Our target is a DUF1508 domain-containing protein from Bordetella, and the sequence we use may be just one domain of it. The site lies mostly on beta strands and their connecting loops, with aromatic and aliphatic side chains interspersed among charged ones. Our binder is an antibody Fv, numbered sequentially along each chain. Every structure and every verdict on binding here comes from computation, with no experiment behind it.

Here is the target: MGEAETDWRQADDYYWAGAPGWTICRVWVGGAYRYELWHTRDGVGRMVGSRASFQGAVALFEQQAKG

And here is the starting antibody: VH: QVQLPESGPRLVKPSETLSLTCSVSGESVNNPDLNWTWIRQHPGKGLEWIGNIQYDGSSYYSPSLKTRLTISIDTSKNQFYLRLNSATAADTAVYYCARGVIKELDGGRIISIMDVWGQGTTVTVSS VL: DIVMTQSPLSLPVTPGEPASISCRSSQSRIVLRPFLRPDWYLQKPGQSPQLLIYLSSNRASGVPDRFSGSGSGTYFTLKISRVEAEDVGVYYCMQNRFPPPTFGQGTKVEIK

This is the structural model for those sequences.
Amino acid sequence: MGEAETDWRQADDYYWAGAPGWTICRVWVGGAYRYELWHTRDGVGRMVGSRASFQGAVALFEQQAKG
Amino acid sequence: QVQLPESGPRLVKPSETLSLTCSVSGESVNNPDLNWTWIRQHPGKGLEWIGNIQYDGSSYYSPSLKTRLTISIDTSKNQFYLRLNSATAADTAVYYCARGVIKELDGGRIISIMDVWGQGTTVTVSS
Amino acid sequence: DIVMTQSPLSLPVTPGEPASISCRSSQSRIVLRPFLRPDWYLQKPGQSPQLLIYLSSNRASGVPDRFSGSGSGTYFTLKISRVEAEDVGVYYCMQNRFPPPTFGQGTKVEIK
């Protein structure tokens, strides 16, 4: 599923774990899937953004991680 | 205001096709931020989601009905339709159409909700 | 399919008193549980369903603040702080995050 270079491991049909604290969940919105990027820090999860593709969510992560 | 009256035959014989129309007024079905949904409610029972369709004809059908179900849309008539082949008594229900709205919340989460429903039409499948 | 299980199925209430309805999802994958957040609908006698709460806790437009939703994981609650006569009907929770969308079996609220 995910890119070999991205460290994203698919843990479930709808769920990927990446760098520590980072996850992507595939959710259904009215007939289409969207990919939610989440960041959990100190036990508190926050949705960073939603994209139409898995690769879009990974790209959003890369924007956040490089700072 | 937006209204979604359902119409079609109230009695359908077993093995025949159940066909319903949802006539949308107060807004266009040709809207990419919306989806158009069929739901049914069996006598004395709860709600069952059947399927939906978007303006461009993209659709999703409940797996339990998928092999018998067709949902279609006609943007020129501002209507969408339900066809359920090979009807049985188990298809007896009140059928609702509903508008699904794609909504962006604070914080950027995108969801779909069914915020406007038709009045419902009763279909009986019986000999 | 994710099964949504409501409790109780029948809830007689006295006007002015609180009411509470629960909804549990069958989502067996622990990692997916945080992403399932149900909507709540009310079907008043003789009427079509109407949206009350979306995404577990957000009130729909025009819904009085005596209605509130909460919960996480697989367990969710709708509360009415003070039941009014107009609140009678059947309440449904619904998940639509993992297809197909599914409704709970309904909770009938009636005046005692």
């Amino acid at each position: 599923m995910g890119e070999a270079e991205t460290d994203w491991r698919q843990a479930d049909d709808y769920y990927w774990a990446g760098a520590p604290g980072w996850t992507i969940c595939r959710v259904w919105v009215g007939g289409a899937y969207r990919y939610e990027l989440w960041h959990t820090r100190d036990g508190v999860g926050r949705m960073v953004g939603s994209r139409a593709s898995f690769q879009g969510a990974v790209a959003l992560f890369e924007q956040q991680a490089k700072g | 205001q937006v209204q979604l009256p359902e119409s079609g035959p109230r009695l359908v014989k077993p093995s025949e096709t159940l066909s319903l129309t949802c006539s949308v007024s107060g807004e266009s079905v040709n809207n990419p931020d919306l989806n158009w949904t069929w739901i049914r409610q069996h006598p004395g029972k709860g709600l069952e989601w059947i399927g939906n369709i978007q303006y461009d004809g993209s659709s999703y059908y409940s797996p339990s009905l998928k092999t018998r179900l067709t949902i279609s849309i006609d943007t020129s008539k501002n209507q969408f339709y339900l066809r359920l082949n090979s009807a049985t008594a188990a298809d007896t229900a009140v059928y609702y159409c509903a508008r699904g709205v794609i909504k962006e919340l604070d914080g950027g989460r995108i969801i779909s909700i069914m915020d406007v429903w038709g009045q419902g039409t009763t279909v009986t499948v019986s000999s | 399919d994710i099964v949504m299980t409501q409790s109780p199925l029948s809830l007689p209430v006295t006007p002015g008193e609180p009411a509470s309805i629960s909804c549990r999802s069958s989502q067996s994958r622990i990692v997916l549980r945080p992403f399932l957040r149900p909507d709540w609908y009310l079907q008043k006698p003789g009427q079509s369903p109407q949206l009350l709460i979306y995404l577990s806790s957000n009130r729909a437009s025009g819904v009085p603040d005596r209605f509130s939703g909460s919960g996480s994981g697989t367990y969710f609650t709708l509360k009415i702080s003070r039941v009014e006569a107009e609140d009678v009907g059947v309440y449904y929770c619904m998940q639509n995050r993992f297809p197909p969308p599914t409704f709970g079996q309904g909770t009938k609220v009636e005046i005692k």

At the outset, the light chain covers the target's Asp12, Tyr14, Tyr15 and Cys25, the heavy chain reaches its Val29, Gly30, Arg34 and Met47, and the two chains meet around its Trp28. Each mutant is built from, and compared with, the best design so far, which we call the template.

We begin with light-chain arginine 29 to lysine. This CDR-L1 arginine lies against the target's Asp12 and forms a salt bridge with it. Predicted binding is essentially unchanged, so we keep the arginine. Lysine preserves both the contact and the bridge, which suggests that either long, positive side chain can serve.

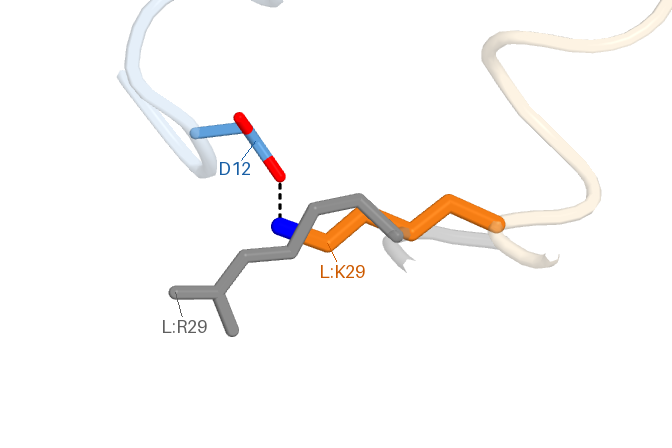
Light-chain arginine 29 to lysine beside target Asp12, with the old side chain gray, the new one orange and target residues blue. The close-ups each come from a single predicted structure, whose polar contacts are dashed; the discussion ignores those that don't recur across predictions.

Next come heavy-chain serine 112 to aspartate and light-chain proline 34 to glutamine. The serine, in CDR-H3, rests against the target's Val29, while the proline has no consistent target contact. The mutant is expected to be a weaker binder, and it cannot be docked with confidence. A charge beside a valine could be costly, as could loosening CDR-L1 by removing a proline, but we cannot separate the two.

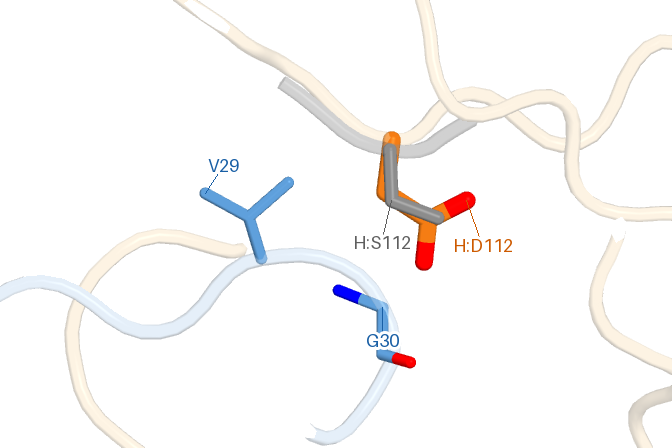
Heavy-chain serine 112 to aspartate, with target Val29 and Gly30.

Now we take light-chain arginine 29 to tyrosine, changing the partner of the target's Asp12. This is expected to hurt. There is no reliable pose to inspect, but a neutral ring cannot form a salt bridge, and that is a plausible cause.

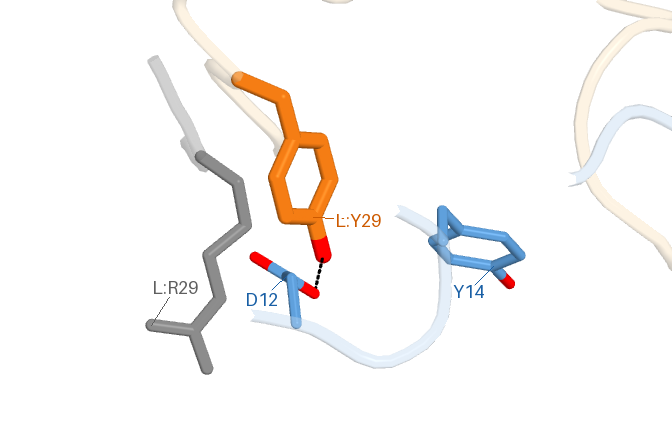
Light-chain arginine 29 to tyrosine, with target Asp12 and Tyr14.

This mutant combines heavy-chain serine 112 to aspartate with light-chain leucine 32 to methionine. The serine touches the target's Val29, and the leucine, in CDR-L1, touches its Asp12, Tyr14 and Tyr15. Predicted binding is weaker, and the placement is uncertain. Two inferior mutants now share the aspartate, which makes it a suspect, though neither isolates it.

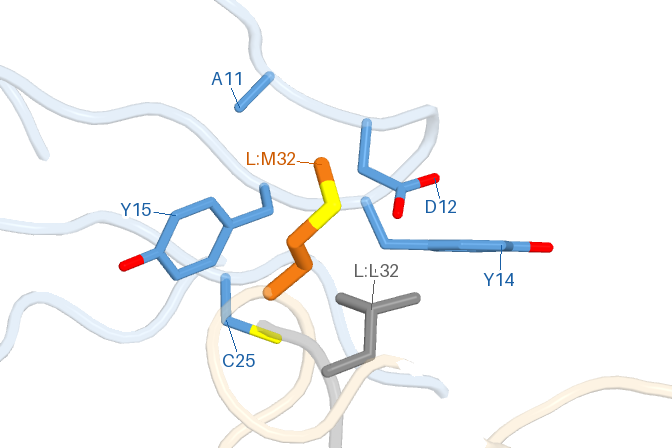
Light-chain leucine 32 to methionine, laid onto the template's pose, with target Ala11, Asp12, Tyr14, Tyr15 and Cys25.

What about light-chain arginine 29 to histidine, again opposite the target's Asp12? The mutant is inferior by the score and has no trustworthy pose. Histidine is shorter and mostly uncharged at neutral pH. Taken with lysine and tyrosine, it suggests that this position favors reach and positive charge.

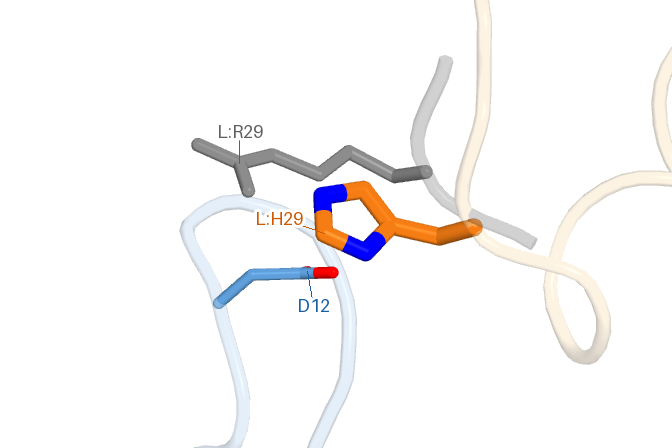
Light-chain arginine 29 to histidine, beside target Asp12.

We now pair heavy-chain glutamine 54 to leucine with light-chain leucine 32 to methionine. The glutamine, in CDR-H2, only grazes the target's Gly30 and Gly31, while light-chain Leu32 contacts its Asp12, Tyr14 and Tyr15. This mutant is expected to be a stronger binder, and it becomes the template.

The new leucine settles against Gly31, the methionine keeps both tyrosines but leaves Asp12, and heavy-chain Asn52 gains contact with the target's Trp28. Glycines leave the backbone exposed for a nonpolar side chain to cover, and flexible methionine suits aromatic rings, so either mutation could be responsible.

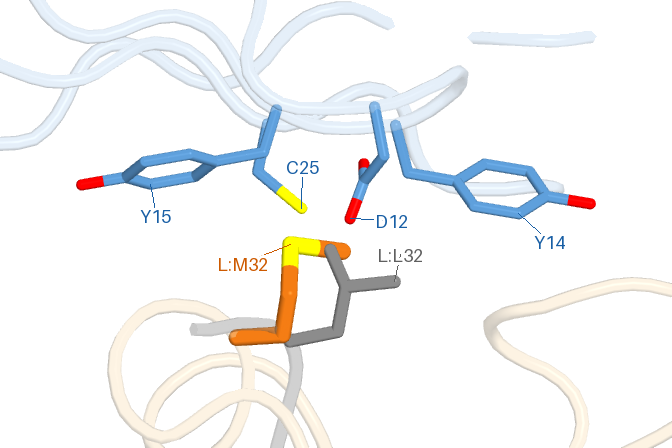
Light-chain leucine 32 to methionine, with target Asp12, Tyr14, Tyr15 and Cys25.

Here is heavy-chain serine 112 to aspartate on its own, at the contact with the target's Val29. Predicted binding is weaker. The aspartate touches Val29 and Gly30 and even hydrogen-bonds to the Gly30 backbone, but heavy-chain Leu54 loses the target's Gly31. Burying a charge probably costs more than the new bond repays, which would fit both earlier mutants with this aspartate.

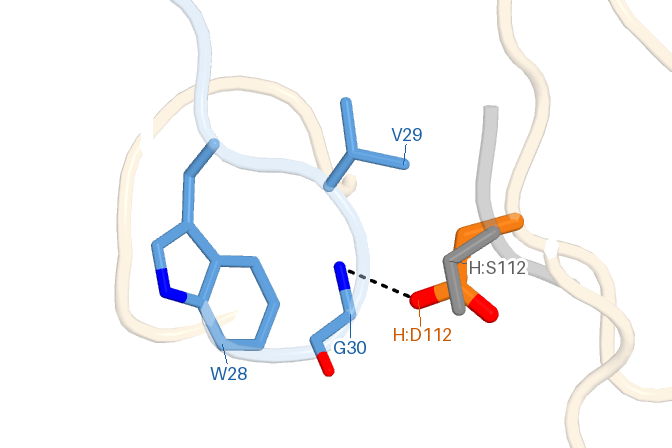
Heavy-chain serine 112 to aspartate, with target Trp28, Val29 and Gly30.

The next pair is heavy-chain isoleucine 102 to glutamate and light-chain arginine 97 to methionine. The isoleucine, in CDR-H3, leans on the target's Val29. The arginine, in CDR-L3, lies along its Val27 and makes a backbone-to-backbone hydrogen bond with its Trp28. The pair is expected to hurt badly, and no dependable pose emerges. We may be paying for another acid beside Val29, or for removing an arginine that bridged to the target's Glu36 in the starting design.

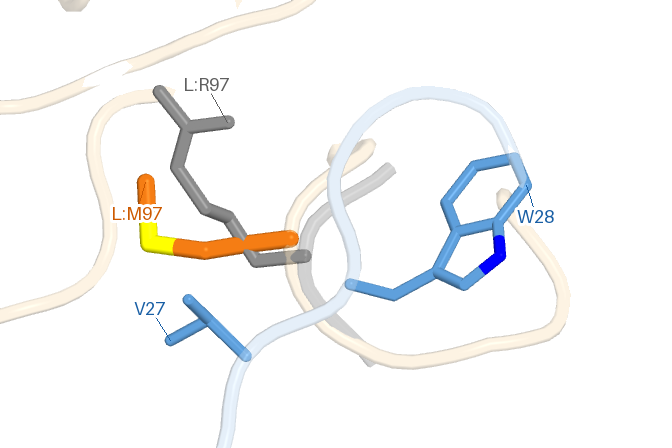
Light-chain arginine 97 to methionine, with target Val27 and Trp28.

We move to heavy-chain tyrosine 60 to asparagine, together with heavy-chain isoleucine 110 to lysine. The tyrosine, in CDR-H2, meets the target's Trp28, and the isoleucine, in CDR-H3, meets its Arg34. The mutant is far inferior by the score, and its position on the target is unresolved. Lysine could be repelled by Arg34, but an aromatic ring is removed at the same time, so the cause stays open.

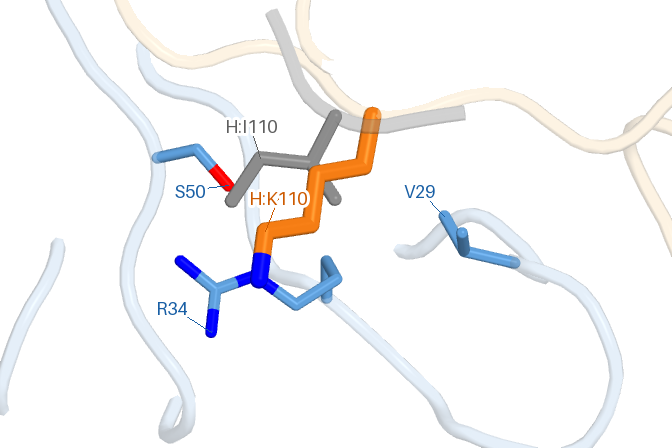
Heavy-chain isoleucine 110 to lysine, with target Val29, Arg34 and Ser50.

Now consider heavy-chain isoleucine 102 to threonine and heavy-chain isoleucine 110 to leucine, which replace contacts with the target's Val29 and Arg34, respectively. Predicted binding is stronger, and we carry both forward. The threonine only brushes Val29, while the leucine now spans Val29 and Arg34. Its different branching may let it cover both the valine and the arginine's hydrocarbon stem, although neither mutation is tested alone.

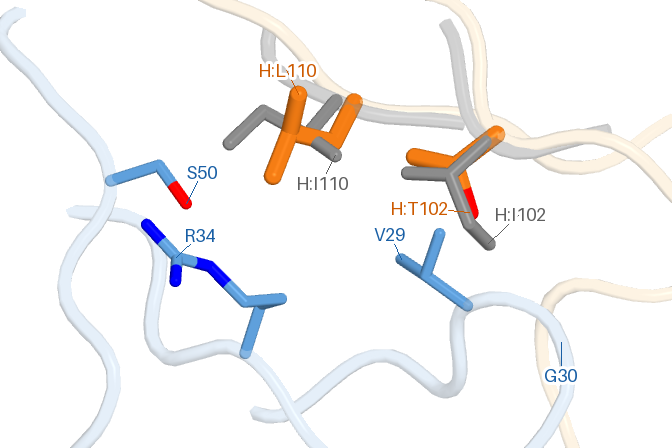
Heavy-chain isoleucine 110 to leucine and isoleucine 102 to threonine, with target Val29, Gly30, Arg34 and Ser50.

Then we have heavy-chain tyrosine 60 to isoleucine, against the target's Trp28. This mutant is expected to be a much weaker binder. The isoleucine still touches Trp28, so the contacts do not explain the drop. Perhaps a side chain that branches so close to the backbone fits poorly here.

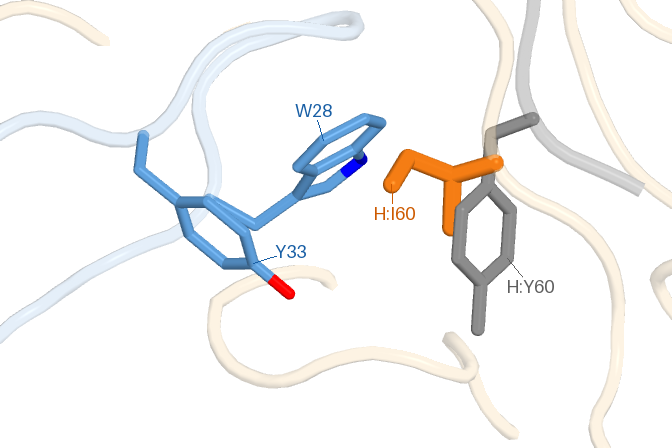
Heavy-chain tyrosine 60 to isoleucine, with target Trp28 and Tyr33.

We turn to heavy-chain arginine 109 to histidine and light-chain proline 101 to isoleucine. In this template the CDR-H3 arginine forms a salt bridge with the target's Glu36 and lies against its Trp38 and Met47. The CDR-L3 proline touches its Trp28. Together, the mutations are expected to hurt.

Histidine retains only Met47, while isoleucine keeps Trp28. Elsewhere, heavy-chain Asn52 loses its hydrogen bond to the target's Gly30, and light-chain Met32 loses its Cys25, though light-chain Phe35 gains its Tyr15. Histidine's shorter reach or a shift in CDR-L3 could account for the result.

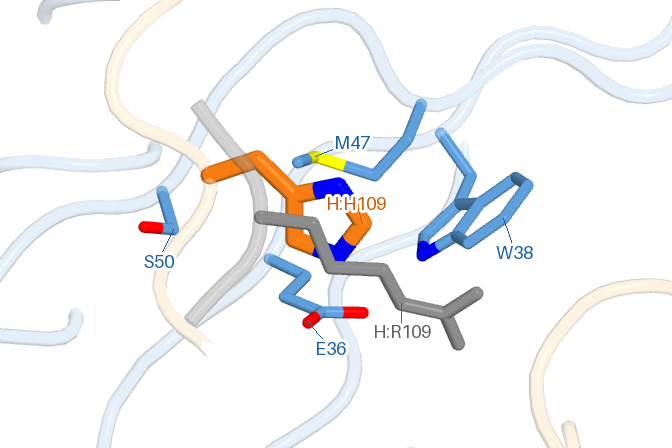
Heavy-chain arginine 109 to histidine, with target Glu36, Trp38, Met47 and Ser50.

Next is heavy-chain glycine 107 to leucine, at a CDR-H3 position that just skims the target's Met47. The mutant is superior by the score and takes over as the template. Leucine nestles against the target's Met47 and Val48 and makes a backbone-to-backbone hydrogen bond with its Ser50. The backbone of heavy-chain Gly108 also bonds to the target's Arg34.

Heavy-chain Arg109 gives up its bridge to Glu36, and light-chain Pro99 leaves the target's Tyr33. Anchoring the loop to this nonpolar stretch of strand apparently outweighs both losses.

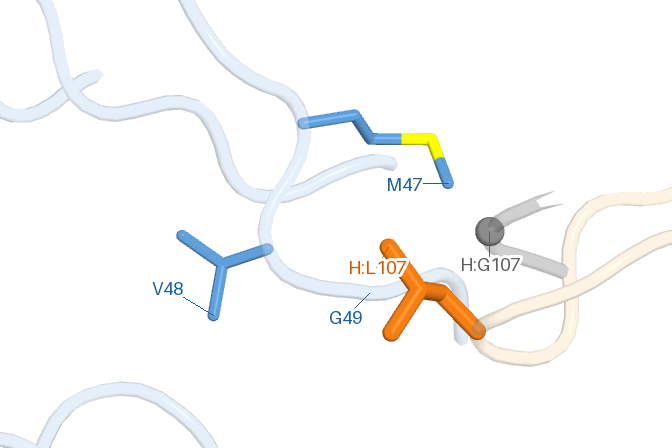
Heavy-chain glycine 107 to leucine, with target Met47, Val48 and Gly49.

We revisit heavy-chain tyrosine 60 to asparagine, this time alone, at the contact with the target's Trp28. Predicted binding is about the same, and the tyrosine stays. Asparagine still touches Trp28, so a ring is not essential. Its flat amide may lie against tryptophan as isoleucine cannot. This also casts suspicion on heavy-chain Lys110 in the earlier pair, though the template has changed since then.

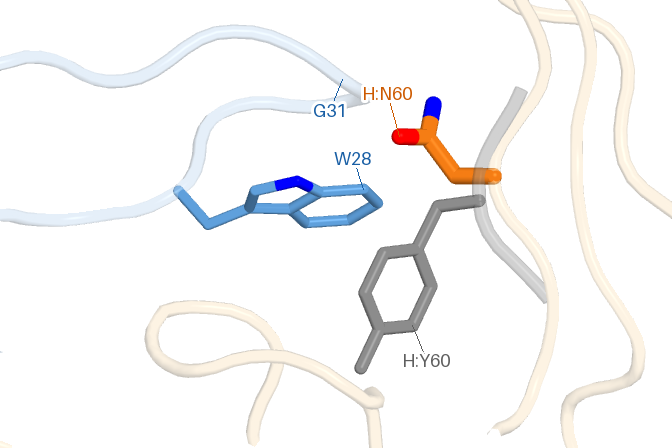
Heavy-chain tyrosine 60 to asparagine, with target Trp28 and Gly31.

Now we change two neighbors, heavy-chain glycine 108 to threonine and heavy-chain arginine 109 to proline. The glycine's backbone bonds to the target's Arg34, and the arginine touches its Met47. Predicted binding is much weaker.

Proline keeps Met47, but threonine hardly reaches it, and the Arg34 bond disappears. Heavy-chain Leu107 loses both Met47 and its bond to the target's Ser50, while light-chain Pro99 regains the target's Tyr33. Both new residues restrict the backbone, so the loop probably cannot hold its anchored shape.

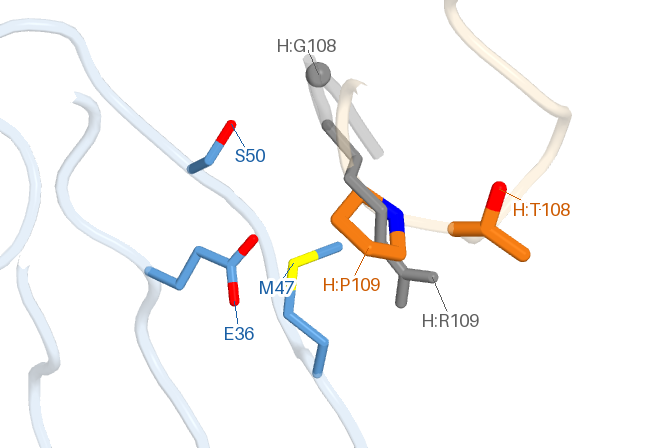
Heavy-chain arginine 109 to proline and glycine 108 to threonine, with target Glu36, Met47 and Ser50.

This mutant takes heavy-chain leucine 107 to glycine and light-chain asparagine 96 to serine. The leucine engages the target's Met47, Val48 and Ser50, whereas the CDR-L3 asparagine scarcely meets its Trp28. We get what is expected to be a weaker binder.

Serine remains peripheral, glycine merely grazes the strand, and heavy-chain Gly108 loses its bond to the target's Arg34. Heavy-chain Arg109 recovers the target's Glu36 and Trp38, and light-chain Pro99 its Tyr33. This largely reverses what the leucine achieved alone, making its removal the likely cause.

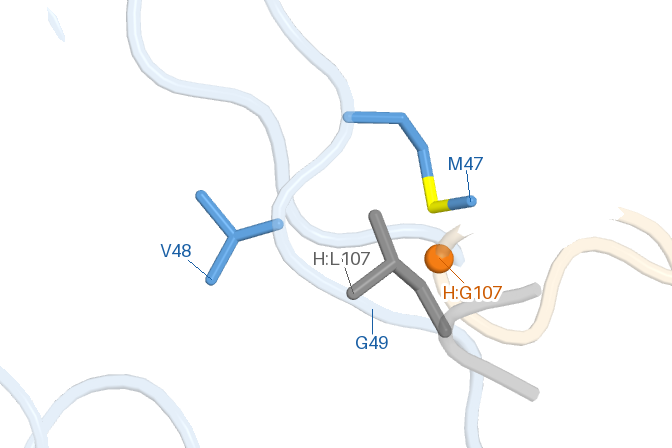
Heavy-chain leucine 107 to glycine, with target Met47, Val48 and Gly49.

Here we join heavy-chain tyrosine 60 to asparagine with light-chain proline 99 to alanine. Both original residues touch the target's Trp28, and the CDR-L3 proline also touches its Tyr14. The mutant is roughly level by the score, so the template stands. Both replacements keep Trp28, although alanine lets go of Tyr14 and heavy-chain Asn52 slips off Trp28. Those lost contacts seem dispensable in this setting.

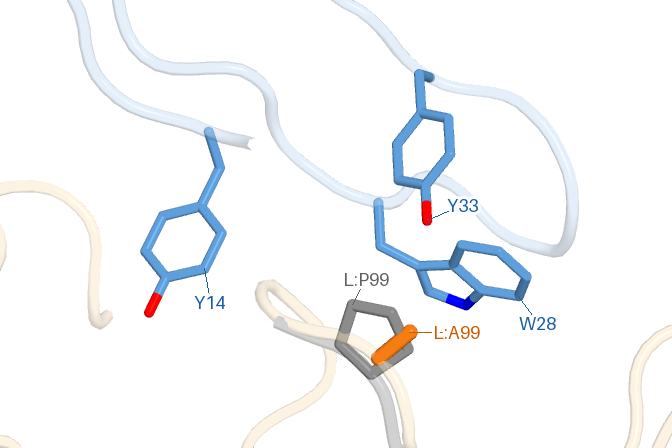
Light-chain proline 99 to alanine, with target Tyr14, Trp28 and Tyr33.

Take heavy-chain asparagine 35 to leucine with light-chain phenylalanine 98 to aspartate. The CDR-H1 asparagine sits against the target's Gly30, and the CDR-L3 phenylalanine against its Tyr14 and Cys25. The combination is expected to hurt severely.

Leucine keeps Gly30, but aspartate leaves Cys25 and hardly reaches Tyr14. Heavy-chain Asn52 loses the target's Trp28 and its bond to Gly30, and heavy-chain Ser112 loses the target's Val29. Replacing a ring with a charge on a nonpolar patch is a likely cause, though the leucine may also disturb its heavy-chain neighbors.

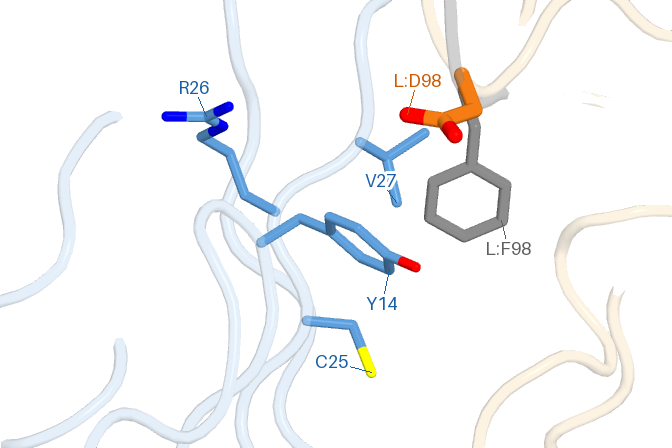
Light-chain phenylalanine 98 to aspartate, with target Tyr14, Cys25, Arg26 and Val27.

The best design, then, carries heavy-chain Leu54, Thr102, Leu107 and Leu110, along with light-chain Met32. Its predicted binding is far stronger than that of the starting antibody, with moderate confidence in the modelled interface.

Here is its sequence: VH: QVQLPESGPRLVKPSETLSLTCSVSGESVNNPDLNWTWIRQHPGKGLEWIGNILYDGSSYYSPSLKTRLTISIDTSKNQFYLRLNSATAADTAVYYCARGVTKELDLGRLISIMDVWGQGTTVTVSS VL: DIVMTQSPLSLPVTPGEPASISCRSSQSRIVMRPFLRPDWYLQKPGQSPQLLIYLSSNRASGVPDRFSGSGSGTYFTLKISRVEAEDVGVYYCMQNRFPPPTFGQGTKVEIK

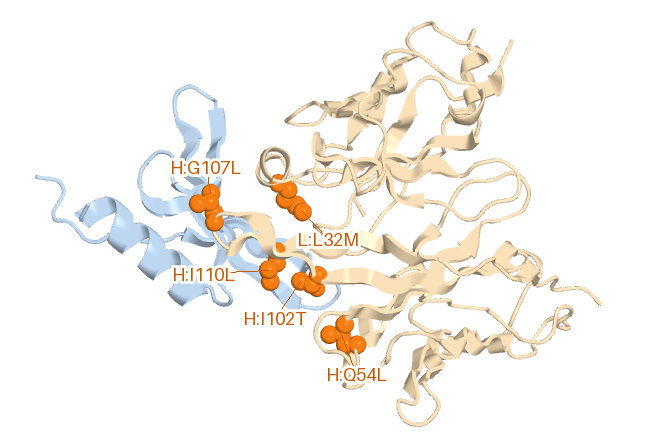
The whole final complex, with the target pale blue, the binder pale orange and side chains that differ from the start as orange spheres.

So what does this target want? The predictions favor nonpolar coverage supported by backbone hydrogen bonds. The clearest case is heavy-chain Leu107 on the target's Met47 and Val48, followed by a flexible Gly108 and an Arg109 whose salt bridge can be spared. They also favor heavy-chain Leu110 across the target's Val29 and Arg34, heavy-chain Leu54 over its Gly31, and light-chain Met32 at its Tyr14, though each arrived as half of a pair.

On the light chain, the predictions favor arginine or lysine at position 29, near the target's Asp12, even though the best model shows contact there without a salt bridge. Paired mutants also argue for keeping light-chain Arg97, which bonds to the target's Trp28 backbone and Glu36, and light-chain Phe98 on its Tyr14 and Cys25. Both chains enclose the target's Trp28, where heavy-chain position 60 accepts tyrosine or asparagine.

The predictions disfavor isoleucine at heavy-chain position 60 and aspartate at heavy-chain position 112, where a small, neutral serine fares better. More tentatively, they warn against other acids on the nonpolar patches, lysine facing the target's Arg34, and restricting the CDR-H3 backbone where it meets the target's strand.